Designing a nanobody against Vibrio acylphosphatase

The binder covers a patch of Vibrio acylphosphatase made up of one face of a helix, neighbouring loops and a strand near the C-terminus.

Target sequence: MAFCNRLFIVSGLVQGVGFRYQTAHQGLLMGLTGYAKNLNNGDVEVLACGDENQVAEFATWLKKGPKSAFVERLEEVPTEKQATRDFVIL

Starting nanobody (VHH): QVQLQESGGGLVQPGGSLRLSCAASGSVSSSDMMGWYRQAPGKQREPVAISFTVSLSTYAEPVKGRFTISRDNAQNKVYLQMNSLKPEDTAVYYCWLWSPSTPRESWGQGTQVTVSS

Computed backbone of the complex, before any changes:
Amino acid sequence: MAFCNRLFIVSGLVQGVGFRYQTAHQGLLMGLTGYAKNLNNGDVEVLACGDENQVAEFATWLKKGPKSAFVERLEEVPTEKQATRDFVIL
Amino acid sequence: QVQLQESGGGLVQPGGSLRLSCAASGSVSSSDMMGWYRQAPGKQREPVAISFTVSLSTYAEPVKGRFTISRDNAQNKVYLQMNSLKPEDTAVYYCWLWSPSTPRESWGQGTQVTVSS
């Protein structure tokens, strides 16, 4: 099983709608670590660390997003960021 | 509409403990998320601990291992057990509830926690 760290930028109606909370919840349910962080431009930065198959499934979930949010775009950005012990909300 | 009422704040010495309580009244669902935020003087309000379910929670890094969130869904209460308190934990602590069905955030009035020798 390969471990990976992947960074996503989520755009759309994703701040103030519970997106970070539900994203962190989903990440923990899938056994991942990382974070969900509000950016000043209205996007949310999401780091997901864990088993590569679980991270891939998590990315598919992010494209749809929770019902309270509207995910317009999901971009993956190269990262050297490392795993955390939890899935935190920033 | 949900009303949140905090209690349990106060003055405590470094290394001490406090337990915060928050009672939610009004239209509260078992699917609502509950938690605690804090705001120190001159800083932005920041998350401390979020309870997604009675058994699944997340914590801010500075409080991990020292604070424990717990939840009583029958009474619509959330608690924050704060152990090994440090001066940097000094802040107003706010109870928080998020309802996914509306969706809507609700905030308490805040309770002061002061950690000082």

Residues are numbered sequentially along each chain, not by an antibody scheme. The target's helix presents Tyr21, Gln22, Ala24, His25, Leu28 and Leu29. Its loops supply Val17, Gly18, Ser68, Arg85 and Asp86, and the strand runs from Phe87 to Ile89. Every structure and binding change here is a computational prediction, not an observation. Each candidate adds mutations to the nanobody's best version so far, the working design.

1. W98M+P103A is predicted to far outperform the starting nanobody and becomes the working design. In CDR3, Trp98 lay against the target's Val17, Gly18, Gln22 and Ser68; the slimmer Met98 meets Gly18 and Tyr21. Residue 103 shifts from Ser68 to Val17. The binder's Pro100 gains a backbone hydrogen bond to Gln22, Glu105 loses its bond to Tyr21, and Lys64 escapes a like-charge encounter with Arg85. The loop may settle more comfortably, but neither mutation can be credited alone.

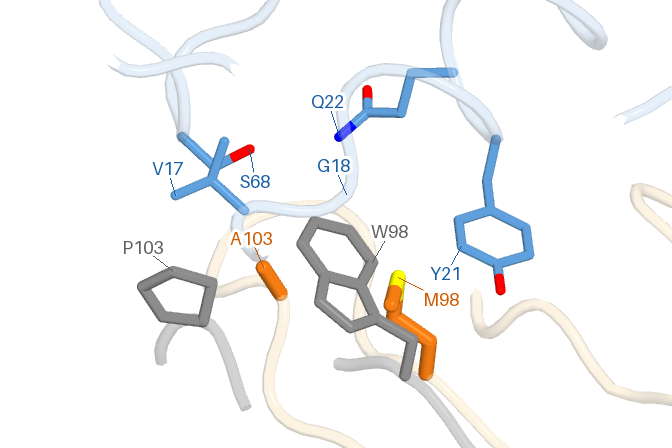
W98M+P103A beside the target's Val17, Gly18, Tyr21, Gln22 and Ser68, with old side chains gray, new ones orange and target residues blue. Each close-up shows one of several predicted models, with close polar atoms joined by dashes; the text counts only contacts that most of the models share.

2. M33F+M98F+P100L scores better than the working design in the model and is kept. In CDR1, Phe33 retains methionine's contacts with the target's Tyr21 and Gln22 and adds His25. Phe98 adds Gln22, while Leu100 touches Gln22 in place of the earlier backbone hydrogen bond. The binder's Glu105 regains its bond to Tyr21, and Ala103 leaves Val17. Together, the rings plausibly cover the helix more fully.

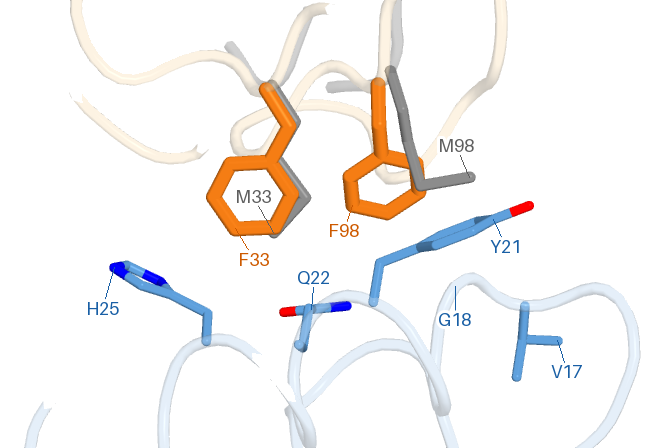
M33F and M98F with the target's Val17, Gly18, Tyr21, Gln22 and His25.

3. F52S+Y59F looks like a far worse binder in the prediction and is dropped. In CDR2, Phe52 spanned the target's Tyr21, Ala24, His25 and Leu28, and Tyr59 bonded to Asp86 through its backbone. The model cannot place this candidate reliably. Since phenylalanine keeps that backbone, losing the ring at 52 is the likelier cause.

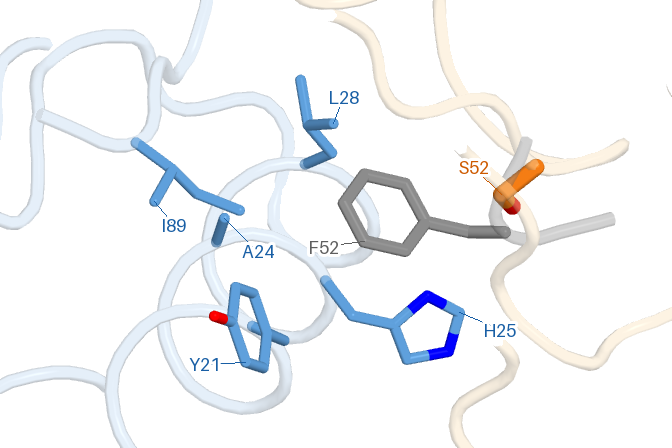
F52S with the target's Tyr21, Ala24, His25 and Leu28.

4. With F33I, modelled binding falls steeply, so Phe33 stays. Its ring rested against the target's Tyr21, Gln22 and His25, whereas isoleucine makes no consistent contact. The binder's Ile50 and Phe98 also lose Tyr21, and Tyr59 loses Asp86, although Ala103 picks up Ser68. Hydrophobicity alone seems insufficient at 33.

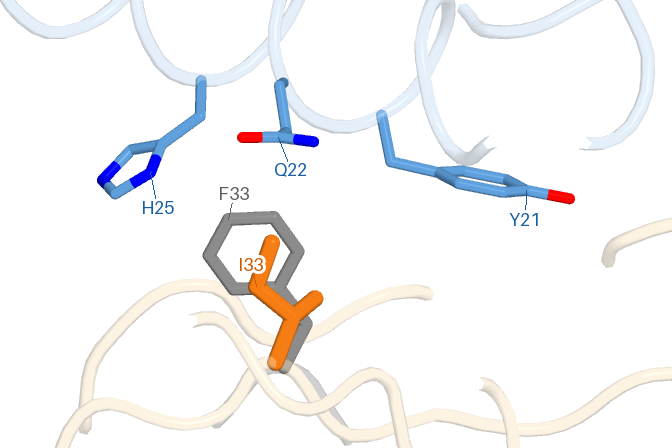
F33I with the target's Tyr21, Gln22 and His25.

5. F33S+T58W+Y59E is predicted to fall far short of the working design and is discarded. No dependable arrangement emerges. Serine removes the ring at 33, tryptophan removes the CDR2 threonine that hydrogen-bonded to the target's Asp86 and the Phe87 backbone, and Glu59 puts an acid where tyrosine adjoined Asp86. Any of these could hurt.

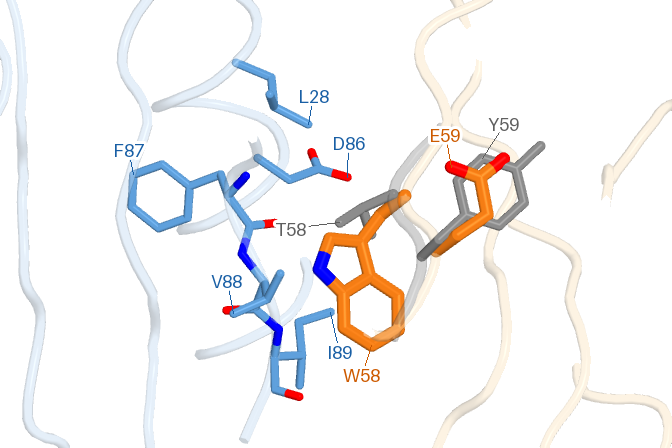
T58W and Y59E, overlaid on the earlier design's pose, with the target's Asp86, Phe87, Val88 and Ile89.

6. For F33M+S57E, the computed result is far worse than the working design, which stands. Met33 reaches the target's Gln22 and His25 but misses Tyr21. Residue 57 only grazes Leu28 and Asp86, before and after. The lost ring is a plausible cause, though the added charge near Asp86 may contribute.

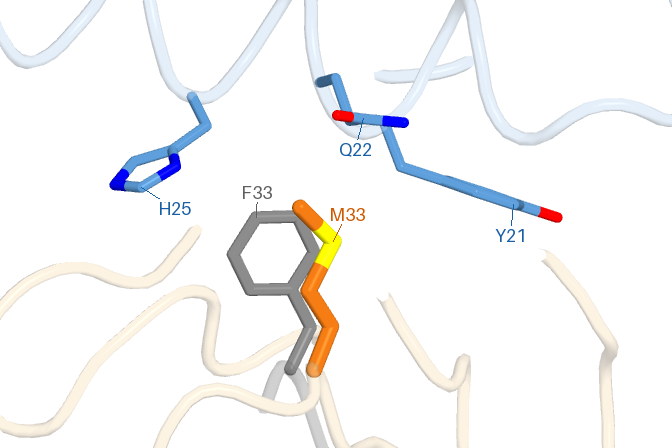
F33M with the target's Tyr21, Gln22 and His25.

7. F52T+L56M+Y59L appears to be a much weaker binder in the model and is set aside. Phe52 and Leu56 had covered the target's helix from Tyr21 to Leu29, with Tyr59 beside Asp86, but the candidate's position is now uncertain. A small polar residue at 52 is again suspect, without being isolated.

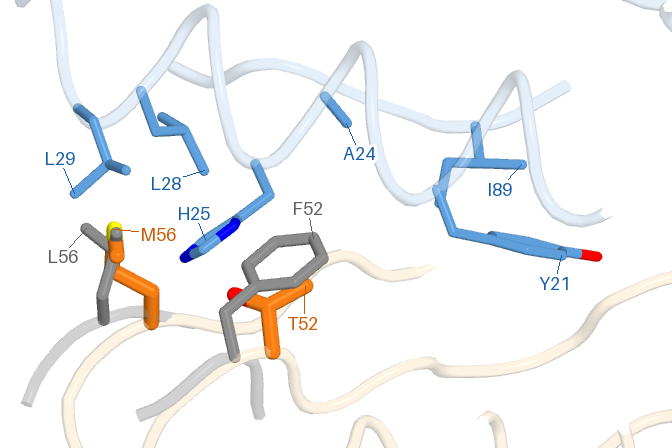
F52T and L56M with the target's Tyr21, Ala24, His25, Leu28 and Leu29.

8. After F33Y, predicted binding rises, and this becomes the working design. Tyrosine preserves phenylalanine's contacts with the target's Tyr21, Gln22 and His25 and adds a hydrogen bond to His25. The gain most likely comes from the hydroxyl, which offers the histidine a polar partner without sacrificing the ring.

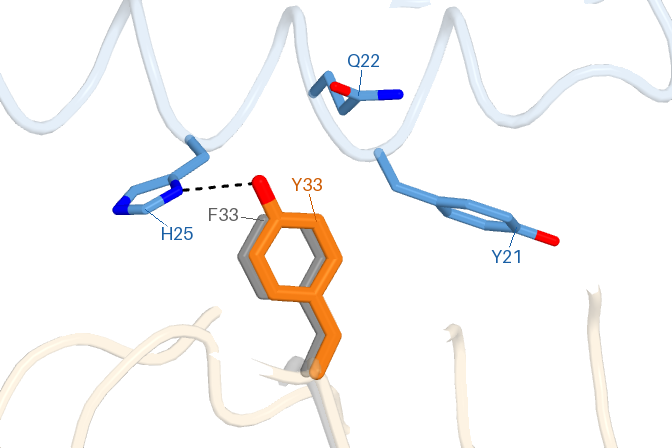
F33Y with the target's Tyr21, Gln22 and His25.

9. T58E+Y59W is expected to underperform the working design badly and is dropped. Thr58's hydrogen bonds to the target's Asp86 and Phe87 give way to a glutamate close to Asp86, and Trp59 has no stable contact. The binder's Glu61 also approaches Asp86, while Phe52 loses Tyr21 and Ala24. Lost bonds and charge repulsion probably unsettle CDR2.

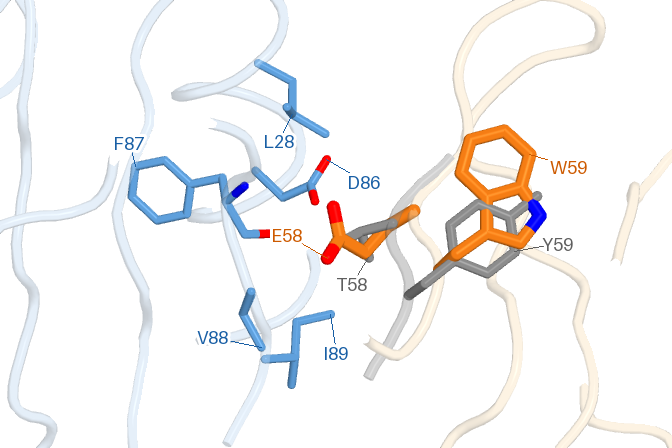
T58E+Y59W with the target's Asp86, Phe87, Val88 and Ile89.

10. L56M+A103V comes out about level with the working design in the calculation and is not adopted. Methionine touches the target's Leu28 and Leu29 just as leucine did. Val103 meets Val17 and Ser68, where alanine only brushed Ser68. The extra contact brings no evident benefit.

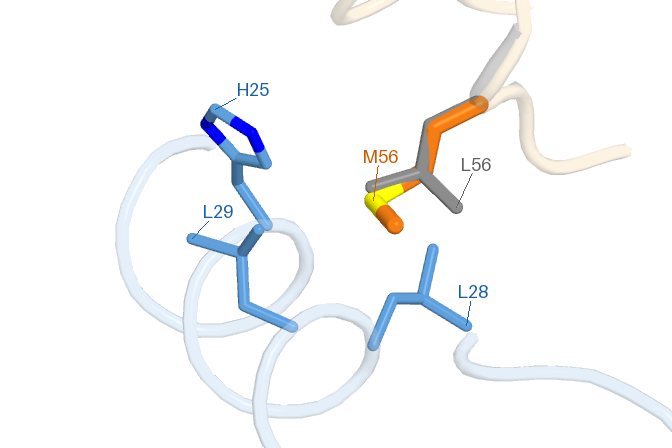
L56M with the target's His25, Leu28 and Leu29.

11. I50L+L56I looks like a better binder in the model and is carried forward. In CDR2, residue 50 keeps the target's Tyr21 and now also reaches Ile89, linking helix and strand. Residue 56 adds His25 to Leu28 and Leu29. Both swaps only move a branch point, suggesting a closer nonpolar fit, though their contributions cannot be separated.

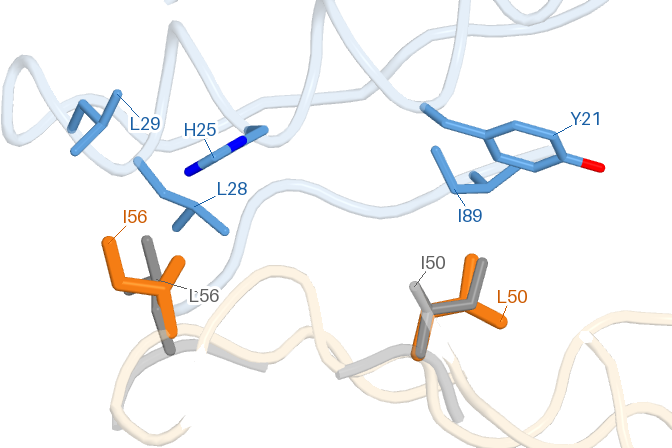
I50L+L56I with the target's Tyr21, His25, Leu28, Leu29 and Ile89.

12. With F52W+L100R, computed binding drops sharply, and the working design stays. The model finds no convincing placement. Tryptophan may be too bulky for Phe52's seat among the target's Tyr21, Ala24, His25 and Leu28, or arginine may be a poor substitute for Leu100 against Gln22.

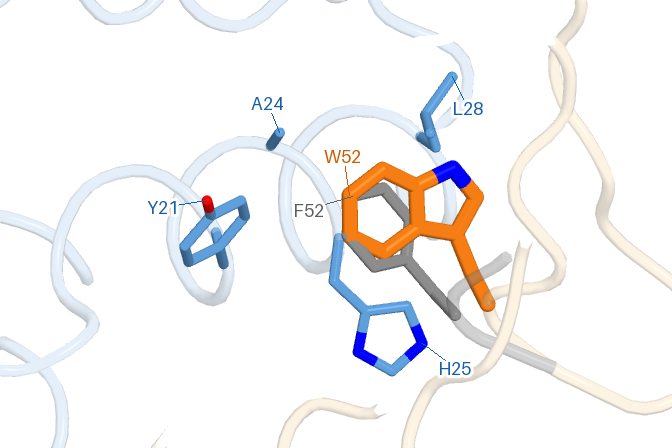
F52W with the target's Tyr21, Ala24, His25 and Leu28.

13. Y33H is predicted to trail the working design by a wide margin, so Tyr33 remains. Histidine only skims the target's Tyr21, Gln22 and His25, and the hydrogen bond to His25 disappears. The binder's Lys64 also loses contact with Arg85. Although aromatic, histidine is apparently too small or too polar here.

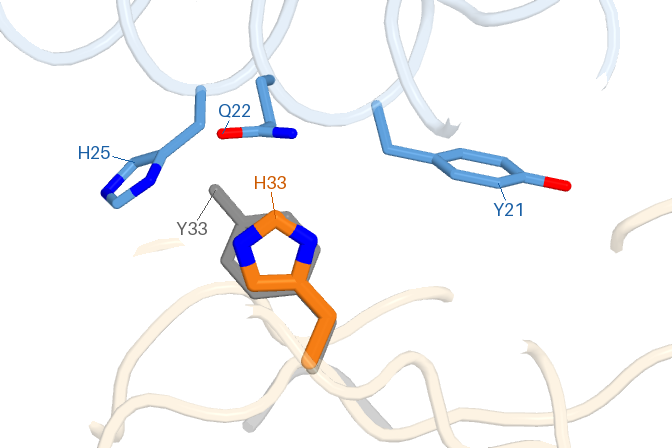
Y33H with the target's Tyr21, Gln22 and His25.

14. For T58R, the modelled outcome is far worse than the working design, and the mutation is rejected. Arginine might seem a natural partner for the target's Asp86, yet no reliable complex is obtained. Threonine's short, hydroxyl-bearing side chain probably suits Asp86 and the Phe87 backbone in a way that longer ones do not, whatever their charge.

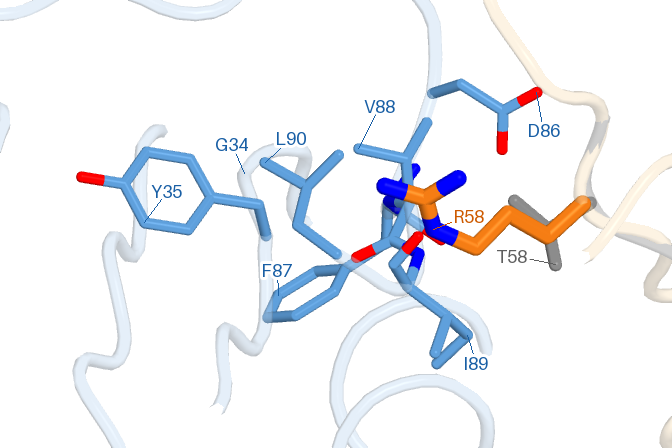
T58R, overlaid on the earlier design's pose, with the target's Gly34, Tyr35, Asp86, Phe87 and Ile89.

15. Y33I+Y59L+E105A looks like a far poorer binder in the prediction and is not kept. It removes Tyr33's ring and bond to the target's His25, takes away Glu105's bond to Tyr21, and alters residue 59 beside Asp86. Its placement is unresolved. Isoleucine at 33 was already costly alone, so the other mutations are hard to judge.

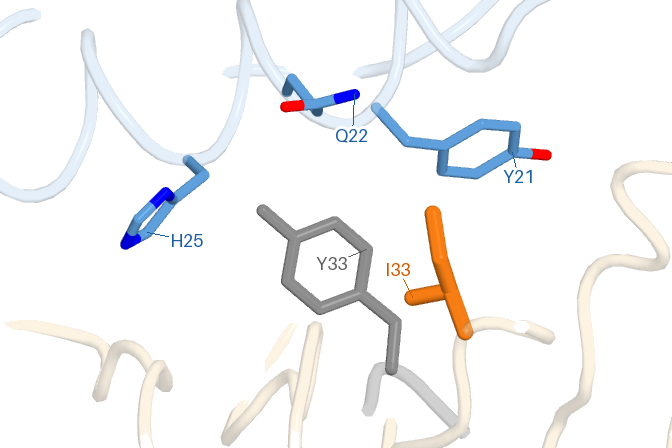
Y33I with the target's Tyr21, Gln22 and His25.

16. After L50F+F52I+F98L, predicted binding declines steeply, and the working design is unchanged. The binder's Leu50, Phe52 and Phe98 all touched the target's Tyr21, and the model cannot settle on a position for this candidate. Adding bulk at 50 while removing both rings may spoil the fit around that tyrosine.

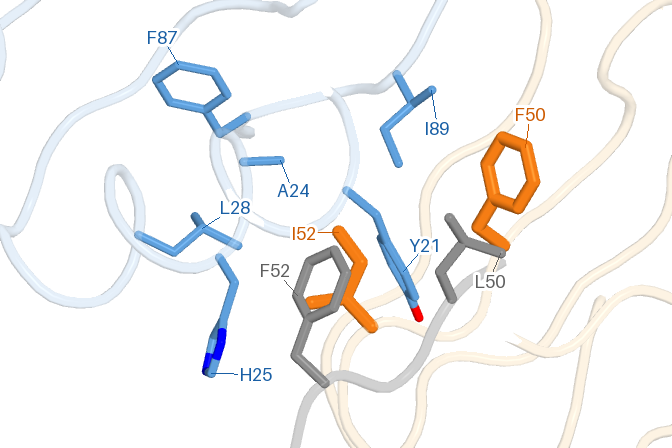
L50F and F52I with the target's Tyr21, Ala24, His25, Leu28 and Ile89.

The best design overall is candidate 11, which carries M33Y+I50L+L56I+W98F+P100L+P103A relative to the start. It is predicted to bind far better than the starting nanobody, with a confidently modelled interface.

Final sequence: QVQLQESGGGLVQPGGSLRLSCAASGSVSSSDYMGWYRQAPGKQREPVALSFTVSISTYAEPVKGRFTISRDNAQNKVYLQMNSLKPEDTAVYYCWLFSLSTARESWGQGTQVTVSS

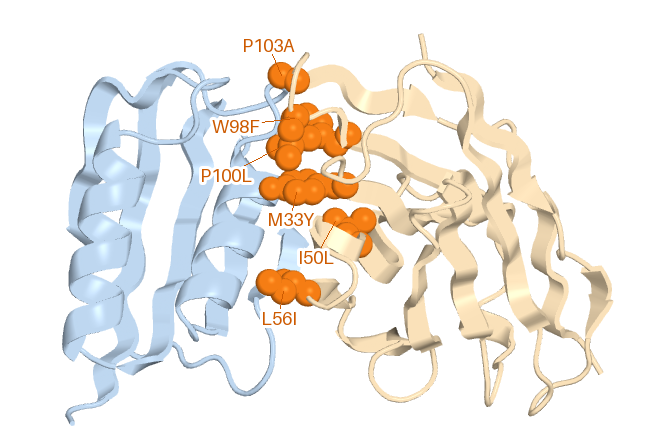
The whole final complex, with the target pale blue, the binder pale orange and side chains that differ from the start as orange spheres.

The predictions favor surrounding the target's Tyr21 with the binder's Tyr33, Leu50, Phe52, Trp96 and Phe98, while Tyr37 and Glu105 hydrogen-bond to it. Position 33 does best with a six-membered ring, preferably tyrosine, which also bonds to His25. Phenylalanine is favored at 52, though it was only ever replaced alongside other mutations. Medium-sized aliphatic residues suit 50 and 56, facing Ile89 and the helix leucines respectively, and Leu100 covers Gln22.

At the target's Arg85 to Phe87 segment, the predictions favor keeping the binder's polar contacts: Thr58's hydrogen bonds, Tyr59's backbone bond and Lys64's salt bridge to Asp86. They argue against isoleucine or histidine at 33 and, less directly, against smaller or bulkier residues at 52, long or charged side chains at 58, and added acids near Asp86.